# Shaping an antibody interface on a CD59-like protein

The surface that the antibody covered on this CD59 glycoprotein-like target, from Euteleosteomorpha, spanned a short helix, neighbouring strands and several loops. It mixed hydrophobic side chains with charged groups and exposed backbone. The structures and binding effects described here are all model predictions, and experiments might show otherwise.

Target sequence: MERCQYSDRYRTMKFLVLSLALALVFTTGSSLNCHRCVSRHAGQSCDLIMESCKPGKDACAAAKFTRAPFGQYQKCMAMSDCEMLKRNSYIEMKCCDGDMCNTF

Starting antibody Fv: VH: QVQLVQSGAEVKKPGSSVKVSCKASGGNFRFSYVSWVRQAPGQGLEWMGGIIPYIGRTNYAQKFQGRVTITADESTSTAYMELSSLRSEDTAVYYCARGDLRDPTGPWALDVWGQGTLVTVSS VL: AIRMTQSPSSVSASVGDRVTITCRASQGIEDVLAWYQQKPGRAPKLLISTASTLQSGVPSRFSGGGSGRGFTLTISSLQLEDFATYYCQQLYDTPYTFGQGTKVEIK

Predicted starting complex, target first:
């Protein structure tokens, strides 16, 4: 029995396992869902809706500016951006990564 | 190094509109507060309005409400100010300027300014 | 709208002089005030934020103070490059109004 036959089966099995792992990553990926409420003008209300986060937006944000005119908003964000903005003393920011977690 | 580069000078007739662009380079456009400030010849600074690009939220000085529209395009890092129904008293240099929302010490004073755009309104 | 009143309108001074510019708000604005320097034909330059925070690259001869309604910008020892117009701006509530300006001229 040739070593080449054993090597071919091993390579074939390794390739099949890699292909299955890639398919699992592809099929198990899901986007985060967040509350969305973002008005276009200061002082306007907004309707609370659901936002499915685009790739790279791995957090939900709920924010209140402590100065006029900025008000508040809820939306998808990158966690790194949300945590960076949270350090600002003029923004009361909640950053979270659970579905629809960005309630006030 | 953050820079704001504005569109060139314009000569306009009364009743027309002007749209001035403000392109950011070297950093943070989306987490800025972008303001528009004008200065008539020999006069002081007048705040017109501003926008927060990442949420698209605007605010206008009441004096310009209904005549000014401020927009932002995150994909090109460019803010725009359009002033309609131009009059001779709208002759001024128009500046864009930004504050950095990432600055933990807010509020966001205008730490970067464009070079200004002269808009002349004459018949 | 919050009115910002600067005084004096102008000051004539010599190199080395101490110059103080005052800015008053029509209502309380806490410390939410900025100071700018503008030279002719140039865009304004931020000097001070939040009433007293000196911006990076601004000489230490500049200082700001005050809170509530009354604010000052002080130049402790005036230099040739300091002859310019100075503006305050409140950032407490929109419209974010400026003072009328103070022109610092060489004697």
């Amino acid at each position: 029995m040739e070593r080449c036959q054993y090597s071919d089966r091993y390579r074939t099995m390794k390739f099949l396992v890699l292909s299955l792992a890639l398919a699992l990553v592809f099929t198990t990926g899901s986007s985060l869902n967040c509350h969305r409420c973002v008005s276009r003008h200061a002082g306007q209300s907004c309707d609370l809706i659901m936002e499915s986060c685009k790739p790279g937006k791995d957090a939900c944000a709920a924010a209140k500016f402590t100065r006029a005119p900025f008000g508040q908003y809820q939306k998808c964000m990158a966690m790194s951006d949300c945590e960076m903005l949270k350090r600002n003393s003029y923004i009361e920011m909640k950053c979270c990564d659970g579905d629809m977690c960005n309630t006030f | 190094q953050v820079q704001l580069v504005q569109s060139g000078a314009e000569v306009k007739k009364p009743g027309s509109s002007v749209k001035v662009s403000c392109k950011a380079s070297g950093g943070n456009f989306r987490f800025s507060y972008v303001s528009w400030v004008r200065q008539a010849p020999g006069q002081g600074l007048e705040w017109m309005g501003g926008i927060i690009p990442y949420i698209g939220r605007t605010n206008y000085a009441q004096k310009f409400q209904g005549r000014v529209t401020i927009t932002a395009d995150e994909s090109t890092s460019t803010a725009y100010m359009e002033l309609s129904s131009l009059r001779s008293e709208d002759t001024a240099v128009y500046y864009c300027a930004r504050g950095d929302l990432r600055d933990p010490t807010g509020p966001w004073a205008l730490d970067v300014w464009g070079q200004g755009t002269l808009v002349t309104v004459s018949s | 709208a919050i009115r910002m009143t600067q005084s004096p309108s102008s000051v004539s001074a010599s190199v080395g002089d101490r110059v103080t510019i005052t800015c008053r708000a029509s209502q309380g604005i806490e410390d939410v005030l900025a100071w700018y320097q503008q030279k002719p034909g140039r865009a304004p330059k931020l000097l001070i934020s939040t009433a007293s925070t000196l911006q990076s690259g601004v000489p230490s001869r500049f200082s700001g103070g005050g809170s509530g309604r009354g604010f000052t910008l002080t130049i402790s020892s005036l230099q040739l490059e300091d002859f310019a117009t100075y503006y305050c701006q409140q950032l407490y509530d929109t419209p974010y109004t400026f003072g009328q300006g103070t022109k610092v001229e060489i004697k």

Antibody residues are marked HC (heavy chain) or LC (light chain), and unmarked residues belong to the target. Numbering runs sequentially along each chain. Each mutant was built on, and compared with, the best design so far.

## 1. HC Phe31Ser

HC Phe31Ser, in CDR-H1, was predicted to destabilize the complex greatly. The phenylalanine had rested against Met77 and the helix residues Asp81, Met84 and Leu85. The mutant could not be placed reliably on the target, plausibly because small, polar serine could not cover this largely hydrophobic patch.

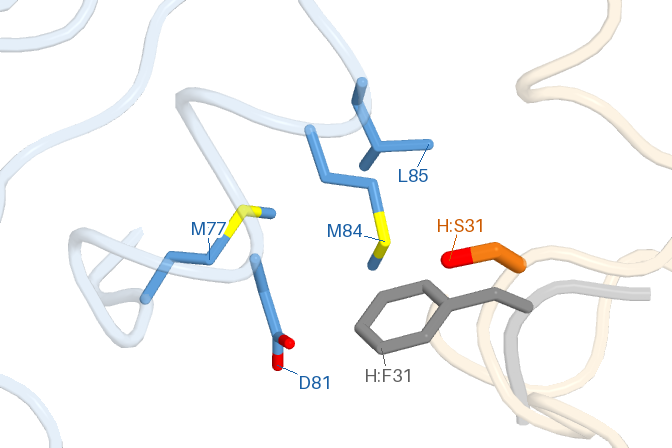
HC Phe31Ser beside Met77, Asp81, Met84 and Leu85, with the old side chain gray, the new one orange and target residues blue. Each close-up shows one of several predicted models, with close polar atoms joined by dashes; the text counts only contacts that most of the models share.

## 2. HC Tyr54Arg

A large destabilization was predicted for HC Tyr54Arg, in CDR-H2. The tyrosine had hydrogen-bonded to Tyr73 and packed against it and Leu85. No dependable binding mode emerged for arginine, whose flexible, charged side chain may have been a poor replacement for a ring near Lys75.

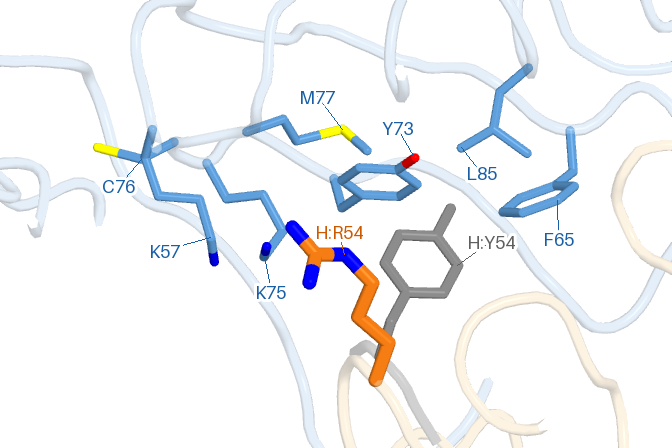
HC Tyr54Arg laid onto the earlier design's pose, with Lys57, Phe65, Tyr73, Lys75, Met77 and Leu85.

## 3. HC Phe31Tyr/Thr105Pro/Pro107Val

Together, HC Phe31Tyr/Thr105Pro/Pro107Val were predicted to destabilize the complex severely. In CDR-H3, HC Pro107 had lain against Tyr90, which HC Thr105 only grazed. The mutant's placement was uncertain. Either a hydroxyl in the hydrophobic patch or a loop reshaped by moving a proline could have been responsible.

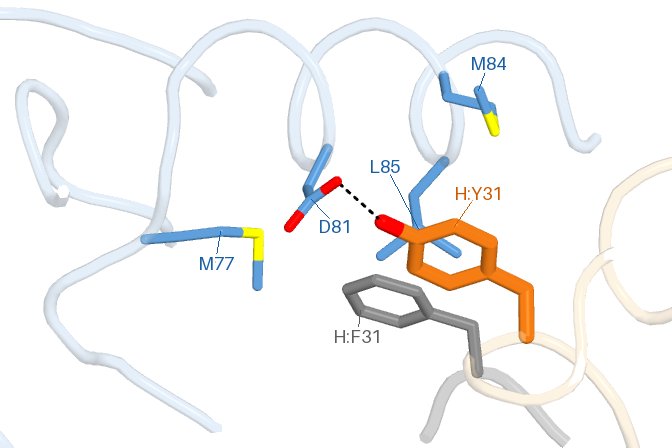
HC Phe31Tyr with Met77, Asp81, Met84 and Leu85.

## 4. HC Leu101Pro and LC Tyr92Ile

Pairing HC Leu101Pro with LC Tyr92Ile was predicted to be strongly destabilizing. The backbone of HC Leu101 had hydrogen-bonded to Asn88, while LC Tyr92 brushed Arg67 and Ala68. No reliable arrangement was found. Proline restricts the backbone and lacks an amide hydrogen, making it a suspect, though it was not tested alone.

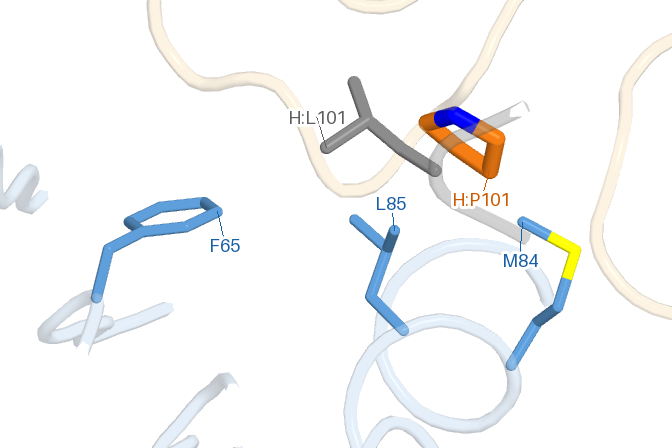
HC Leu101Pro with Phe65, Met84 and Leu85.

## 5. LC Val32Leu

LC Val32Leu, in CDR-L1, was predicted to stabilize the complex. Valine had scarcely reached Arg67, whereas the longer leucine packed against it, probably exploiting the nonpolar stretch of the arginine side chain. Elsewhere, HC Arg30 gained a salt bridge to Asp81, and HC Asp103 lost its backbone hydrogen bond to Asn88. This mutant became the best design so far.

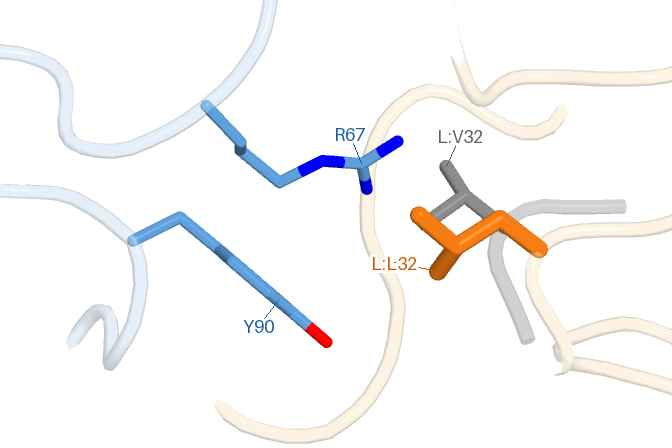
LC Val32Leu with Arg67 and Tyr90.

## 6. HC Arg57Ala/Arg102Tyr

With HC Arg57Ala/Arg102Tyr, the complex was predicted to be far less stable. HC Arg57 had hydrogen-bonded to Ser39 and the backbones of Ser39 and Gln72, and packed against His41 and Ala42. Alanine only packed against Tyr73, and HC Thr58 lost its backbone pairing with Arg40. HC Tyr102 kept the Met84 contact, so the dismantled CDR-H2 network seemed the likelier cause, despite a new hydrogen bond from HC Tyr54 to Lys57.

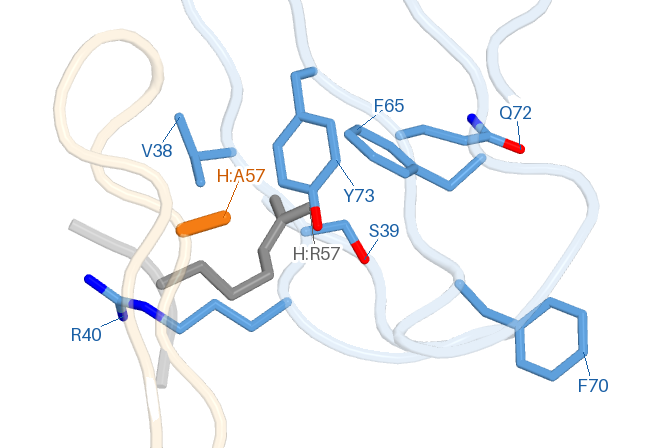
HC Arg57Ala with Val38, Ser39, Arg40, Gln72 and Tyr73.

## 7. HC Arg57Gln and LC Leu32Ile/Tyr96Lys

HC Arg57Gln with LC Leu32Ile/Tyr96Lys was predicted to destabilize the complex markedly. Glutamine kept a hydrogen bond to Ser39 but lost those to the target's backbone. LC Ile32 still met Arg67, while LC Lys96 gave up the tyrosine's bond to the Ala68 backbone. Either loss of backbone recognition might have mattered.

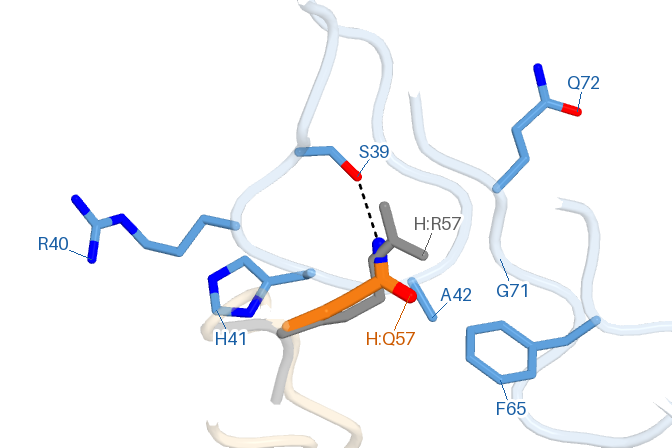
HC Arg57Gln with Ser39, Arg40, His41, Ala42 and Gln72.

## 8. HC Ile52Trp/Tyr54Phe/Arg57Thr

The CDR-H2 substitutions HC Ile52Trp/Tyr54Phe/Arg57Thr brought a large predicted destabilization. Tryptophan extended the packing from Phe65 to Tyr73 and Leu85. However, HC Phe54 had no hydroxyl to bond with Tyr73, and HC Thr57 held the Ser39 backbone but missed Gln72. Extra bulk apparently did not make up for the lost polar contacts.

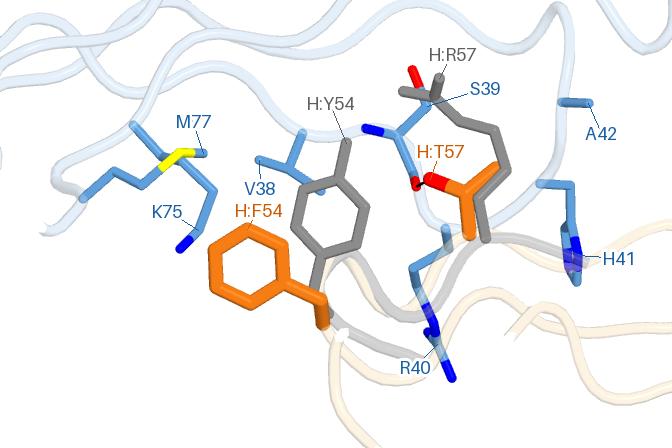
HC Arg57Thr and HC Tyr54Phe with Ser39, His41, Ala42, Lys75 and Met77.

## 9. HC Leu101Ile and LC Leu32Asp/Leu91Ile

Combining HC Leu101Ile with LC Leu32Asp/Leu91Ile was predicted to destabilize the complex severely. The mutant had no trustworthy pose, and LC Leu91 had made no lasting target contact. Aspartate may have sacrificed the packing against Arg67, or branching near the backbone may have disturbed the bond from HC position 101 to Asn88.

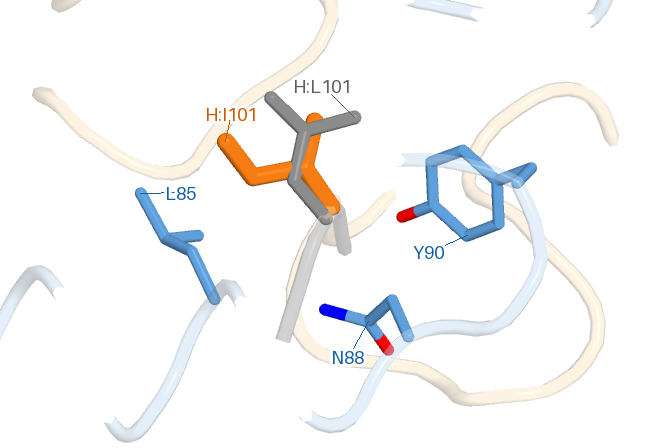
HC Leu101Ile with Leu85, Asn88 and Tyr90.

## 10. HC Phe31Ser

HC Phe31Ser, now alongside LC Leu32, was again predicted to be highly destabilizing. Removing the ring that covered Asp81, Met84 and Leu85 once more left the binding mode unresolved, supporting a need for a large hydrophobic side chain here.

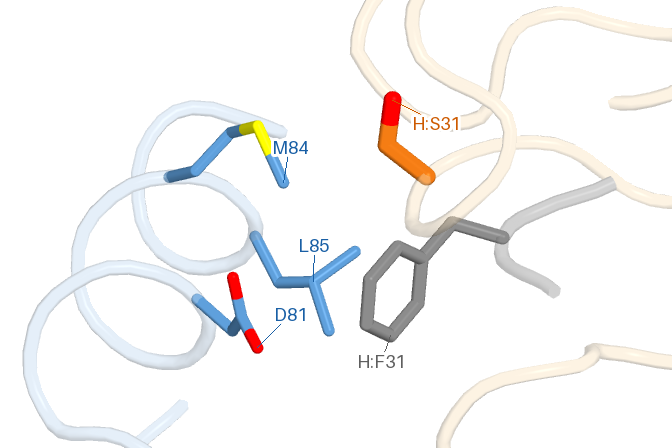
HC Phe31Ser with Asp81, Met84 and Leu85.

## 11. HC Tyr54His/Arg102Tyr

HC Tyr54His/Arg102Tyr was predicted to stabilize the complex. The compact histidine stayed against Tyr73 and hydrogen-bonded to Lys75 through both side chain and backbone. HC Tyr102 kept the arginine's Met84 contact, added Leu85 and hydrogen-bonded to Asp81, suiting a helix face that was both hydrophobic and acidic. HC Leu101 also reached Leu85, while HC Phe31 left Met84. Both substitutions were carried forward, although their separate contributions were unknown.

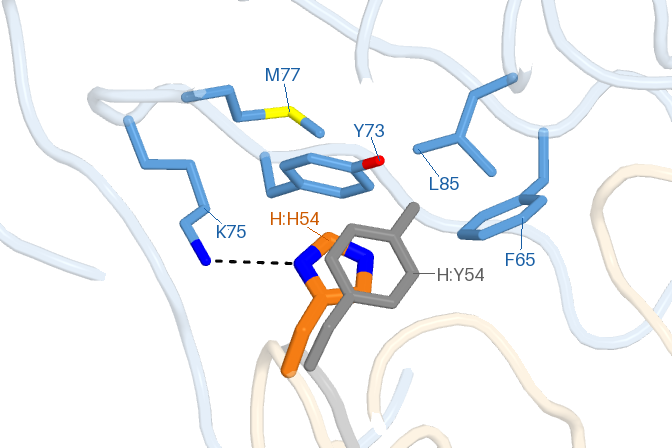
HC Tyr54His with Phe65, Tyr73, Lys75, Met77 and Leu85.

## 12. HC His54Tyr/Leu101Thr/Thr105Tyr

Predicted stability fell sharply with HC His54Tyr/Leu101Thr/Thr105Tyr. The antibody adopted a different pose, with HC Tyr54 meeting Met84 and Arg87 instead of Tyr73 and Lys75. HC Thr101 made backbone bonds to Asn88 and Tyr90 but lacked the Leu85 packing, and HC Tyr105 skimmed Lys57. The rearrangement prevented blaming any single substitution.

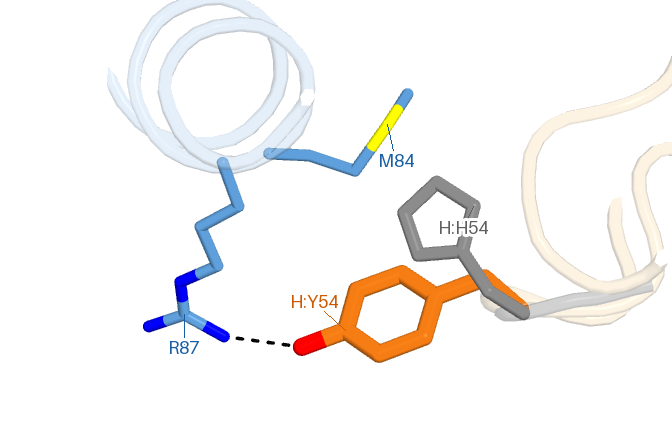
HC His54Tyr with Met84 and Arg87, the old binder laid onto the new pose.

## 13. HC His54Tyr/Tyr102Phe

HC His54Tyr/Tyr102Phe was predicted to destabilize the complex greatly. HC Phe102 still covered Met84 and Leu85 but could not hydrogen-bond to Asp81. HC Tyr54 took over that partner, abandoning Tyr73 and Lys75, while HC Arg57 exchanged the Gln72 backbone for that of Phe70. The hydroxyl may have been better placed at HC position 102, though both changes could have contributed.

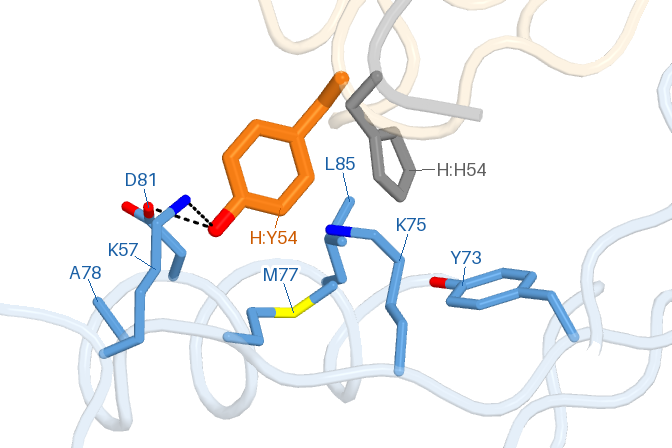
HC His54Tyr with Tyr73, Lys75, Met77, Asp81 and Leu85.

## 14. LC Thr50Ser

LC Thr50Ser, in CDR-L2, was predicted to leave stability essentially unchanged. Neither side chain touched the target persistently, so losing a methyl group presumably mattered little. Threonine was retained.

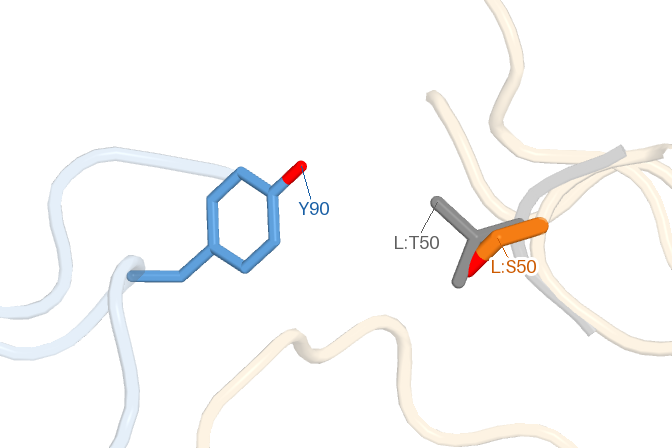
LC Thr50Ser with Tyr90.

## 15. LC Tyr92Asp

For LC Tyr92Asp, in CDR-L3, the prediction was a large destabilization. Tyrosine had only brushed Ala68, whereas aspartate formed a salt bridge with Arg67, and HC His54 lost a hydrogen bond to Lys75. These contacts did not readily explain so large an effect. Arg67 already had a partner in LC Glu30, so another acid perhaps offered little.

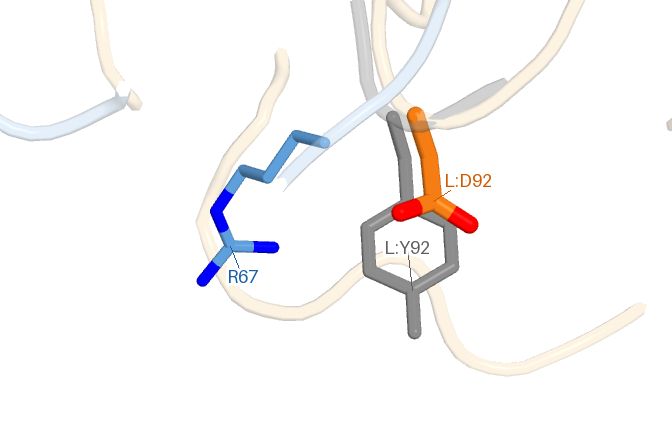
LC Tyr92Asp with Arg67.

## 16. HC Arg30Glu/Pro53Val and LC Thr94Leu

HC Arg30Glu/Pro53Val with LC Thr94Leu was predicted to make the complex more stable. The charge reversal traded a salt bridge with Asp81 for one with Lys57, although it left like charges close together at Asp81. LC Leu94 packed against Pro69, which threonine had hardly touched, and HC Ile52 joined it there. HC Val53 made no lasting contact, and HC His54 lost its bonds to Lys75. The new ion pair and fuller hydrophobic packing could each have helped, and all three substitutions were kept.

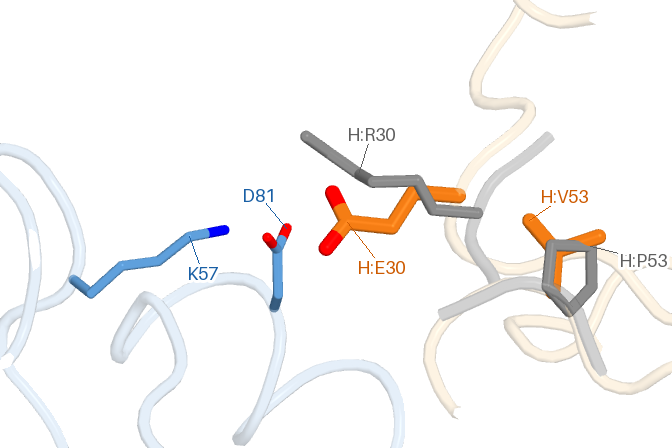
HC Arg30Glu and HC Pro53Val with Lys57 and Asp81.

## 17. HC Leu101Ala/Tyr102Arg and LC Tyr96His

HC Leu101Ala/Tyr102Arg plus LC Tyr96His was predicted to destabilize the complex. HC Arg102 formed a salt bridge with Asp81 and kept the helix packing, and HC His54 switched from bonding Tyr73 to Lys75. HC Ala101 bonded to Asn88 through its backbone but no longer reached Leu85, while LC His96 lost Ala68. Shortening these two side chains may have outweighed the new ion pair.

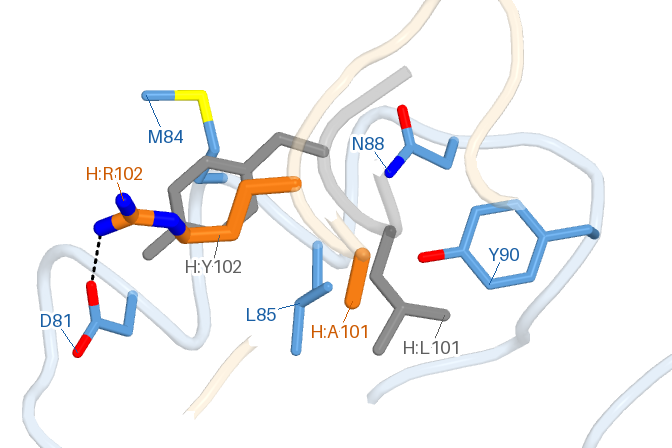
HC Tyr102Arg and HC Leu101Ala with Asp81, Met84, Leu85, Asn88 and Tyr90.

## What the target wanted from a binder

Mutant 16 was the best design overall, carrying HC Arg30Glu/Pro53Val/Tyr54His/Arg102Tyr and LC Val32Leu/Thr94Leu. Its complex was confidently modelled and predicted to be far more stable than the starting one.

Final design: VH: QVQLVQSGAEVKKPGSSVKVSCKASGGNFEFSYVSWVRQAPGQGLEWMGGIIVHIGRTNYAQKFQGRVTITADESTSTAYMELSSLRSEDTAVYYCARGDLYDPTGPWALDVWGQGTLVTVSS VL: AIRMTQSPSSVSASVGDRVTITCRASQGIEDLLAWYQQKPGRAPKLLISTASTLQSGVPSRFSGGGSGRGFTLTISSLQLEDFATYYCQQLYDLPYTFGQGTKVEIK

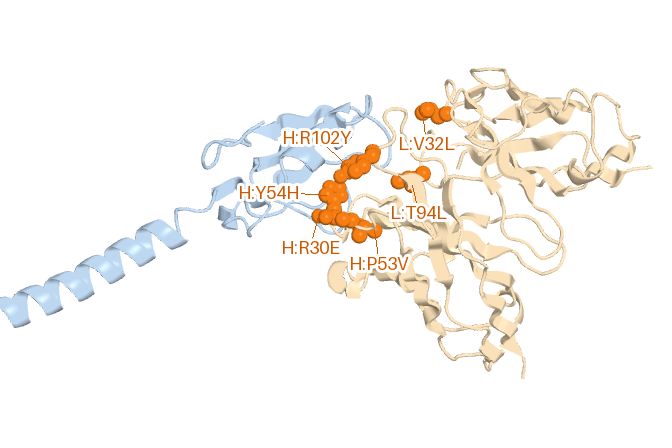
The whole final complex, with the target pale blue, the binder pale orange and side chains that differ from the start as orange spheres.

The predictions favored hydrophobic cover over Met77, Met84 and Leu85, shared among HC Phe31, HC Leu101 and HC Tyr102, whose ring also offered a hydrogen bond to Asp81. They favored a compact polar ring, HC His54, beside Tyr73, and a long hydrogen-bond donor, HC Arg57, reaching the backbones of Ser39 and Gln72. Around Arg67, Ala68 and Pro69, they favored leucines at LC positions 32 and 94, with LC Tyr96 bonding to the backbone. HC Glu30 and LC Glu30 paired with Lys57 and Arg67, while HC Trp108 covered Phe65 and Pro69, though it was never varied.

Among single substitutions, the predictions argued against serine at HC position 31, arginine at HC position 54 and aspartate at LC position 92. Shortening HC Arg57 or replacing LC Tyr96 also fared poorly, but only combinations tested those changes. A new salt bridge alone did not ensure a gain in predicted stability.